Biochemist: The target is a bacterial DUF5655 domain-containing protein: MVQKWIAELKKKTGRSLEEWIALVKKEGPKGYLTVAVRCVEEQYSGPKAKLRPVFDALLKLGKSLGDDVKACPCKTILPLYRNCVFAQIKPATNTRVDLGFALTPYKGKLPKRLINTGGLAKKDRVTHRIEISSVEQIDDEVKKWLKTAYDPDQ

The starting minibinder is: GSSEKEEEVAKEAIKDLLSSPYSSDEELINLAKNVAEKLRKFHGNAIDEFLDIYIEEVKKTKDKDKKVAIFLAFLAAFLGKDEFKELLSKF

Computed backbone of the complex, before any changes:
Amino acid sequence: MVQKWIAELKKKTGRSLEEWIALVKKEGPKGYLTVAVRCVEEQYSGPKAKLRPVFDALLKLGKSLGDDVKACPCKTILPLYRNCVFAQIKPATNTRVDLGFALTPYKGKLPKRLINTGGLAKKDRVTHRIEISSVEQIDDEVKKWLKTAYDPDQ
Amino acid sequence: GSSEKEEEVAKEAIKDLLSSPYSSDEELINLAKNVAEKLRKFHGNAIDEFLDIYIEEVKKTKDKDKKVAIFLAFLAAFLGKDEFKELLSKF
């Protein structure tokens, strides 16, 4: 079935599967990279520009968890994921970055710094957040919760 | 969620995309919306924001083949480059 579909693809579309892959490799990443840069610049513009160092530090920390961490800047957020979103960086106010976590199976006692977002009831990946207003607030507790969210998403 | 379930959603989307001629942006966008809904359990609200960016880029593009490539790049953003290449090799 699949091999027949592949064999007929050039006739049906004018391109073989390999030609389609080549077109995507040529056009897709260039266009996406331009959009990704624009999204981050717009998120951290105007009164939120002072939050950029917090964002940069959190992104660096998130990517340091493993070489399988992906980040795809969006309009208002930057998700971090392996297969599913495990964390999310958002310039929530002019003075605060929210670091969101996917902690749905977590059963331990949660410290007060971990704020329940209500995401479980909304069927969102992000269920908890830590509010971060400066680079100094990116401490071992933040690292611990990033790791805790990261480990199950394999 | 297993990687097989996300992979099956992407595989079906690629198959649907390339099995029928597309005559309008609306048809391509509706396919992308359907795919995004199936991927929501993996990506949460991030999928909605990325879908908005994808729709914006499709509307800037006049070439139908490039619109298809943009859709496939949308999928690649959520599967990773190597995972996308491997997925396509199974077709």
């Amino acid at each position: 079935m699949v091999q027949k579909w592949i064999a007929e693809l050039k006739k049906k579309t004018g391109r073989s599967l390999e030609e389609w892959i080549a077109l995507v490799k040529k056009e897709g990443p260039k266009g996406y990279l331009t959009v990704a840069v624009r999204c981050v610049e717009e998120q951290y513009s105007g009164p939120k520009a002072k939050l950029r160092p917090v964002f940069d530090a959190l992104l660096k920390l998130g990517k340091s968890l493993g070489d399988d961490v992906k980040a795809c800047p969006c309009k208002t957020i930057l998700p971090l994921y392996r297969n599913c979103v495990f964390a999310q960086i958002k310039p929530a106010t002019n003075t605060r970055v929210d670091l969101g976590f996917a902690l749905t199976p977590y059963k331990g006692k949660l410290p007060k710094r971990l704020i329940n977002t209500g995401g479980l009831a909304k069927k969102d990946r992000v269920t908890h957040r830590i509010e971060i207003s400066s680079v100094e607030q990116i401490d071992d507790e933040v690292k611990k919760w990033l790791k805790t969210a990261y480990d199950p998403d394999q | 969620g297993s990687s097989e379930k996300e992979e099956e959603v992407a595989k079906e989307a690629i198959k649907d995309l390339l099995s029928s001629p597309y005559s309008s942006d609306e048809e391509l966008i509706n396919l992308a919306k359907n795919v995004a809904e199936k991927l929501r359990k993996f990506h949460g609200n991030a999928i909605d924001e990325f879908l908005d960016i994808y729709i914006e880029e499709v509307k800037k593009t006049k070439d139908k083949d490039k619109k298809v490539a943009i859709f496939l790049a949308f999928l690649a953003a959520f599967l990773g480059k190597d995972e996308f290449k491997e997925l396509l090799s199974k077709f």

Structural biologist: Every structure and binding outcome here is a computer prediction, not a measurement.

Biochemist: True or false: with L18F/H43N, the binder is predicted to bind less well than the starting design.

Structural biologist: True, predicted binding is weaker. Neither design settles into a reliable pose, so contacts cannot explain why. The start remains the template, our best design so far.

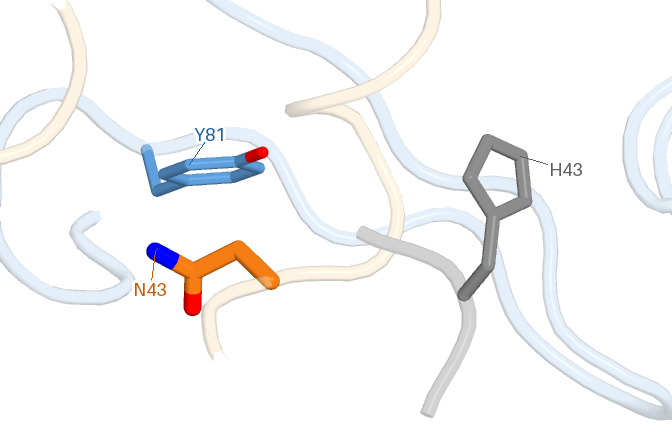
H43N near target Y81, with the old binder overlaid on the new pose (old side chain gray, new orange, target blue). Here and below, any dashes link polar atoms that lie close in one sampled model; the description keeps to bonds found in a majority of the models.

Biochemist: Does the E6K/Y54R variant bind more tightly in the model?

Structural biologist: Yes, far more tightly, and it becomes the template. A credible pose appears, with binder K6 lying against target N83 and hydrogen-bonding to its backbone. Binder R54 only grazes target Y32, but the swaps share the credit.

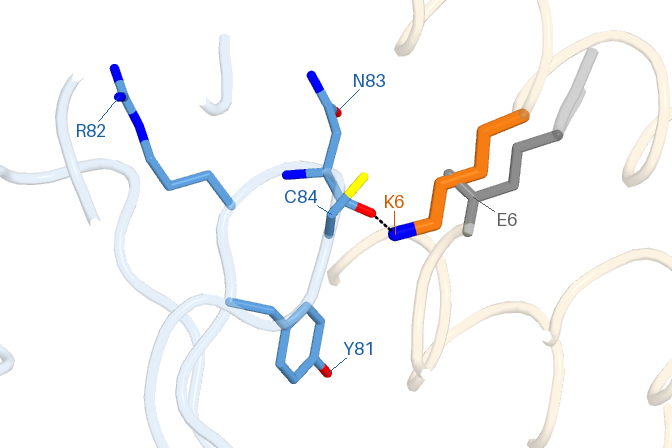
E6K beside target Y81, R82, N83 and C84.

Biochemist: Would L18F alone strengthen the predicted grip?

Structural biologist: Yes, and it is carried forward. Leucine in the binder's first helix touches target L9 and W20; phenylalanine adds W5 and T13. The larger ring probably fills this mostly hydrophobic patch better.

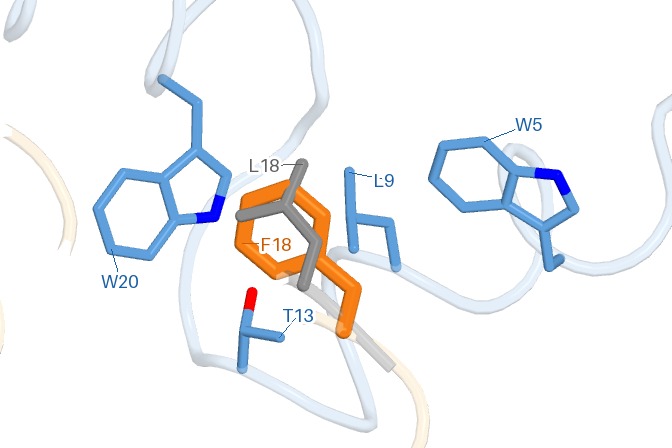
L18F among target W5, L9, T13 and W20.

Biochemist: True or false: K6M/K15S lowers predicted binding.

Structural biologist: True, sharply. Binder M6 still meets target N83 and adds Y81, but has no charge. Shortening binder K15 to serine removes its contact with target W5. Either change could be responsible.

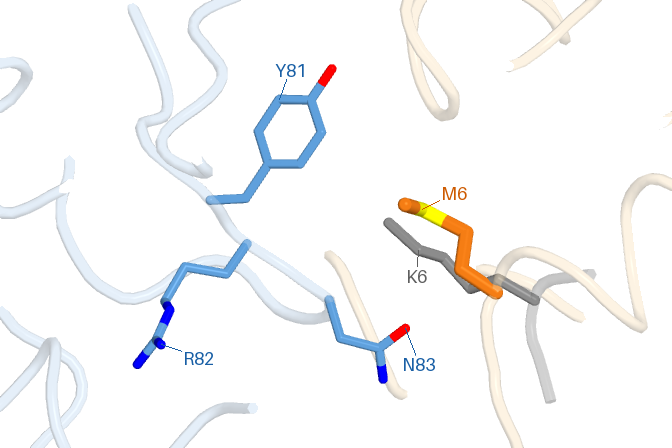
K6M near target Y81, R82 and N83.

Biochemist: Is P21E/F42R predicted to bind more tightly?

Structural biologist: No, much more weakly. The binder's loop proline rests on target K12, and glutamate does not. In the second helix, arginine keeps F42's contact with target C84 and backbone hydrogen bond to V85, but loses N83.

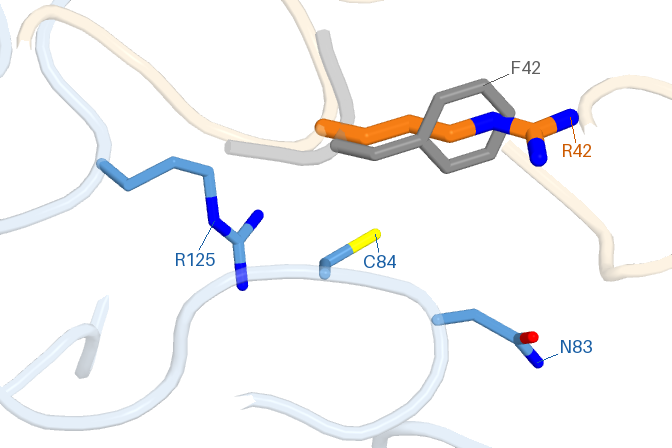
F42R near target N83, C84 and R125.

Biochemist: Would K6E/V68I improve the modelled hold?

Structural biologist: No, it weakens greatly, and no dependable pose remains. The swaps remove the lysine bonded to target N83 and enlarge a valine sitting against target W20. Both designs with E6 before this also lacked a clear pose, which points toward position 6 without clearing I68.

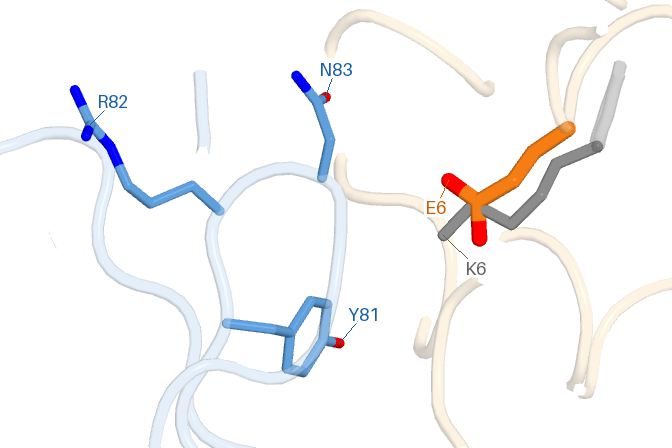
K6E near target Y81, R82 and N83.

Biochemist: True or false: F42L reduces predicted binding.

Structural biologist: False; it binds about as well in the model, and the template stays. Leucine loses target N83 but retains C84 and the V85 backbone bond, while binder S2 picks up N83. A ring seems optional here.

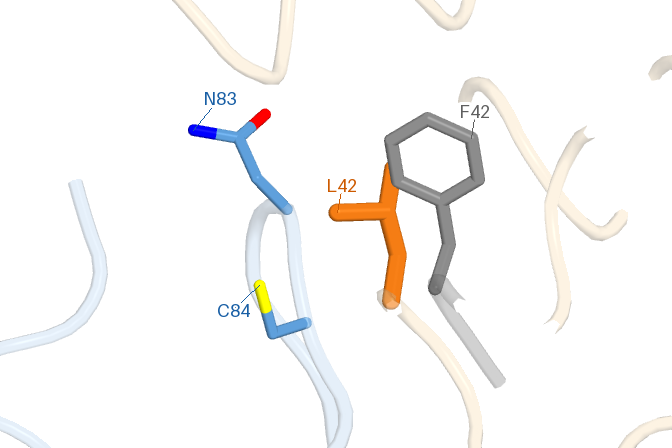
F42L beside target N83 and C84.

Biochemist: Does E49L give tighter computed binding?

Structural biologist: No, far weaker. This glutamate in the binder's third helix hydrogen-bonds to target T76 and the backbone of K75 and T76. Leucine cannot, and lies against target Y32, V35, P73 and C74 in a shifted pose. Those polar bonds probably position the binder.

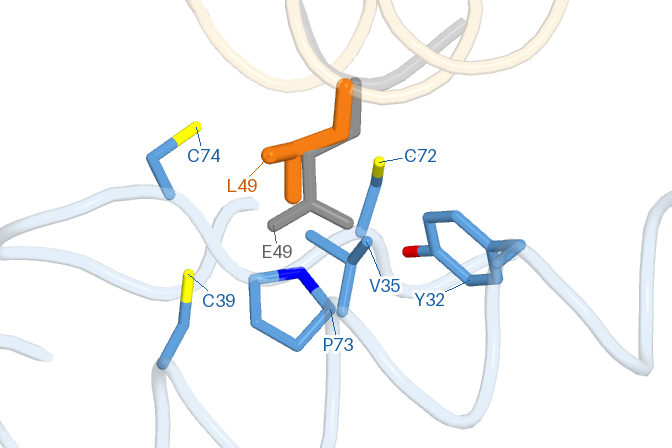
E49L near target Y32, V35, P73 and C74, with the old binder overlaid on the new pose.

Biochemist: Would F91Y strengthen the predicted interaction?

Structural biologist: No, it weakens it. The binder's terminal ring still touches target W5 and I6 and adds L17, so lost contacts are not the explanation. Perhaps the hydroxyl suits these nonpolar neighbours poorly.

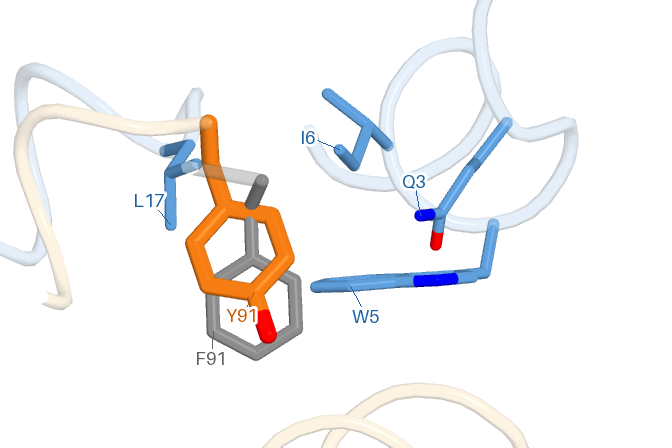
F91Y near target Q3, W5, I6 and L17.

Biochemist: True or false: D65Y/L88P is predicted to bind less well.

Structural biologist: True. In the binder's fourth helix, tyrosine gains a hydrogen bond to the target's T13 backbone but gives up aspartate's salt bridge with R15. Proline may distort the fifth helix: position 88 leaves target I21 for K63 and A71, and binder F91 loses W5 and I6.

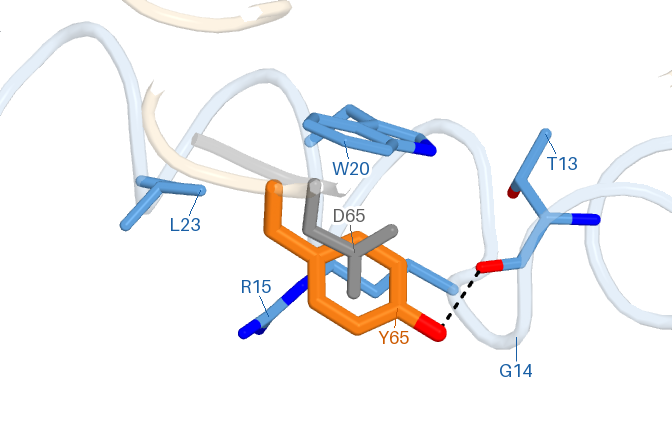
D65Y near target T13, R15 and W20.

Biochemist: Does A73P/E83G bind more tightly in the prediction?

Structural biologist: No, far less tightly. Binder A73 and E83 only brush target G28 and K70, respectively; proline now meets Y32, and glycine has no stable partner. Both swaps tend to destabilize helices, which may matter more than the contacts.

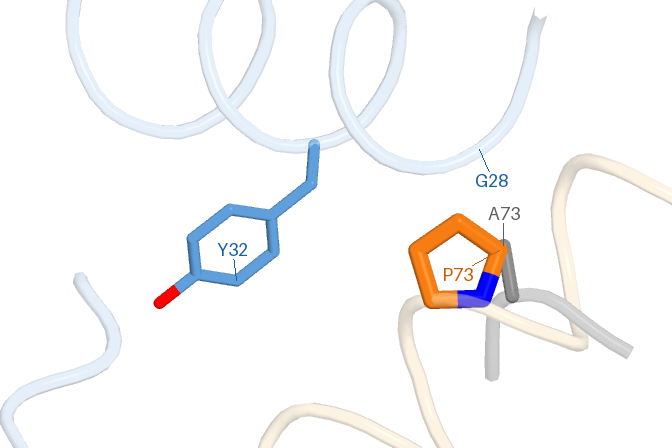
A73P near target G28 and Y32.

Biochemist: Would K41E/F42W tighten the modelled grip?

Structural biologist: No, it stays roughly where it was, so the template is unchanged. Binder position 41 hardly reaches target R125 with either charge, and tryptophan preserves phenylalanine's contacts with target N83, C84 and V85.

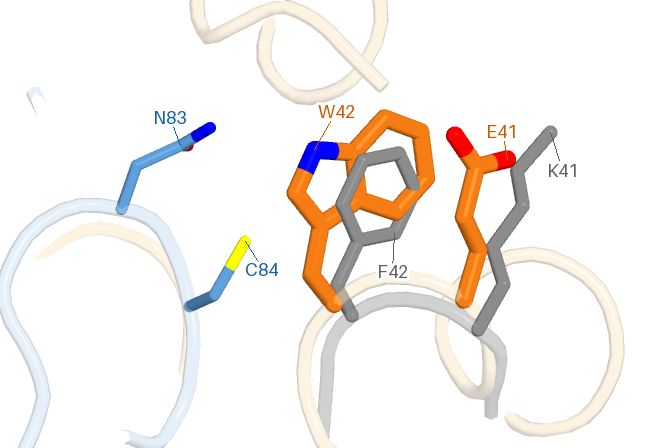
K41E/F42W with target N83 and C84.

Biochemist: True or false: F42W/G44E weakens predicted binding.

Structural biologist: True, drastically, and the pose becomes uncertain. Since W42 was tolerated alongside E41, G44E is the likelier cause. This binder loop glycine skims target K123, D124 and R125, where glutamate might crowd the surface or strain the turn.

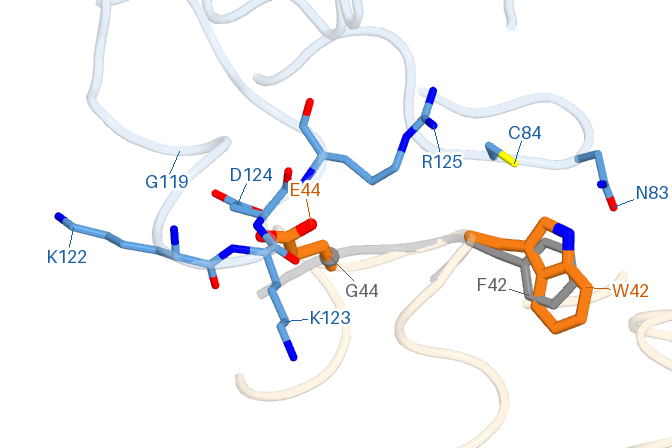
F42W/G44E overlaid on the earlier pose, near target N83, C84, K123, D124 and R125.

Biochemist: Is F18I expected to bind more tightly?

Structural biologist: No, more weakly. Isoleucine keeps target L9 and W20 but loses W5 and T13. Like leucine, it seems too small to span the patch.

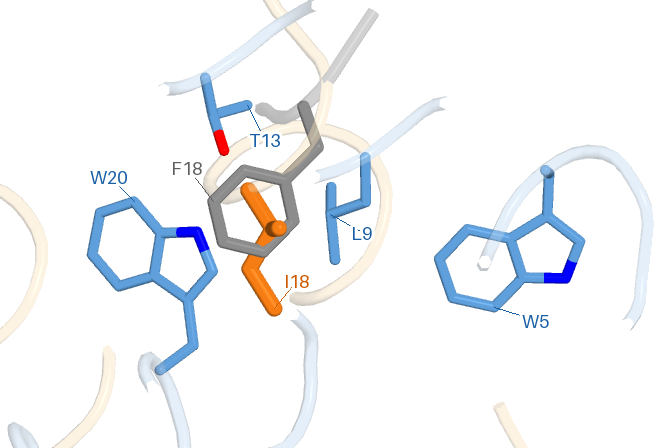
F18I among target W5, L9, T13 and W20.

Biochemist: Would A46K strengthen computed binding?

Structural biologist: No, it falls steeply, leaving no trustworthy pose. Alanine in the binder's third helix sits against target P79, probably with too little room for a long, charged side chain.

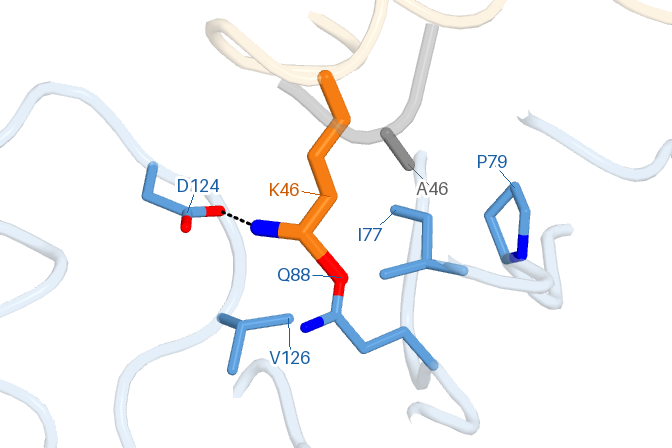
A46K near target I77, P79 and D124.

Biochemist: True or false: F42Y/F50Q lowers predicted affinity.

Structural biologist: False; predicted binding improves, giving a new template. Binder Y42 keeps the old contacts. Binder Q50 stays on target C72 and trades contact with C74 for a hydrogen bond to the P73 backbone. Binder S19 and G80 also gain backbone hydrogen bonds, to target K12 and Y81. Glutamine's bond may help, but neither swap is tested alone.

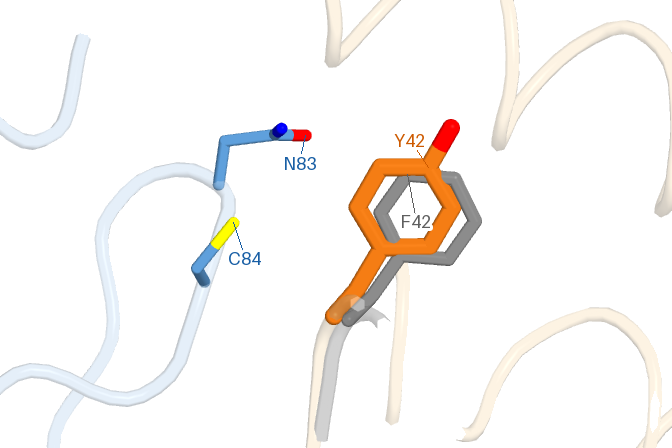
F42Y beside target N83 and C84.

Biochemist: Does E86Y bind more tightly in the model?

Structural biologist: No, more weakly. Neither side chain at this fifth-helix position holds a target contact. The effect may be indirect, since nearby binder G80 and E83 lose target Y81 and K70, respectively.

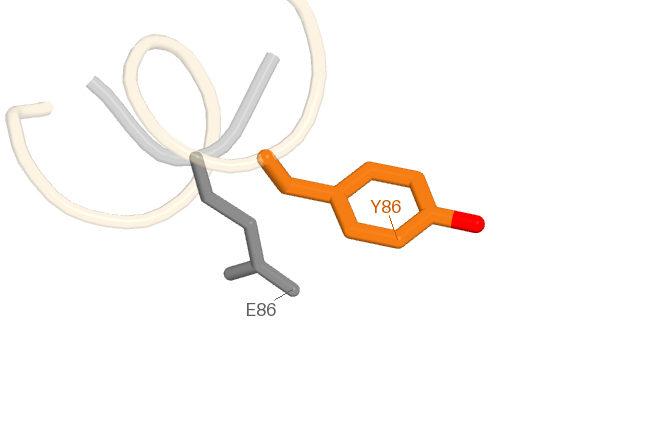
E86Y, with no target residue close enough to draw.

Biochemist: Would H43L/A73S improve the predicted grip?

Structural biologist: No, it weakens greatly. Histidine in the binder's second helix touches target Y81 and V85, whereas leucine keeps only V85. Serine loses alanine's faint contact with target Y32, and binder G80's bond to Y81 disappears. The swaps' effects cannot be separated.

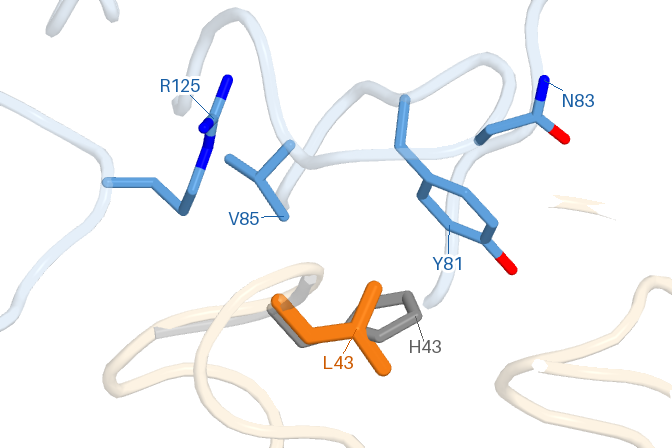
H43L near target Y81, N83, V85 and R125.

Biochemist: Which design comes out best overall?

Structural biologist: The one carrying E6K/L18F/F42Y/F50Q/Y54R, which has a confident pose and is predicted to bind far better than the start: GSSEKKEEVAKEAIKDLFSSPYSSDEELINLAKNVAEKLRKYHGNAIDEQLDIRIEEVKKTKDKDKKVAIFLAFLAAFLGKDEFKELLSKF

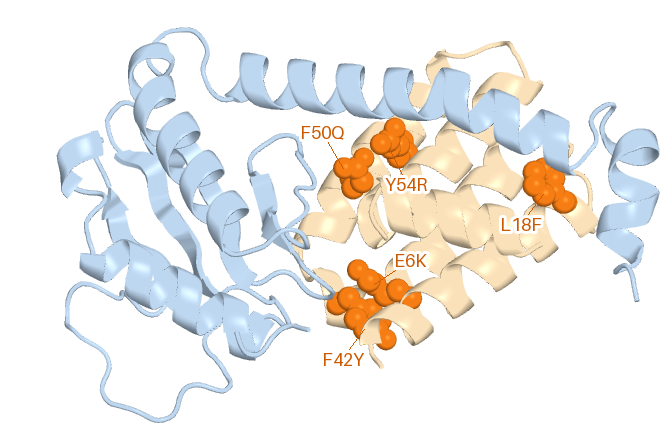
The final complex, with the target pale blue, the binder pale orange and side chains changed from the start as orange spheres.

Biochemist: So what does this target want from a binder?

Structural biologist: The predictions favor nonpolar cover for its helices and hydrogen bonds for its loops. Binder position 18 prefers phenylalanine to leucine or isoleucine against target W5, L9 and W20, and position 91 prefers phenylalanine to tyrosine. Binder E49 supplies hydrogen bonds to target K75 and T76, and position 46 appears to need a small side chain against P79. Position 42, whose backbone bonds to target V85, tolerates leucine or an aromatic ring.

With less certainty, because the swaps came in pairs, they favor binder K6 at target N83, Q50 at P73, H43 at Y81, D65 at R15 and glycine at position 44.

They argue against replacing E49 with leucine, crowding position 46, and probably putting proline or glycine into the binder's later helices. Even a residue away from the target, such as binder E86, can be costly to change.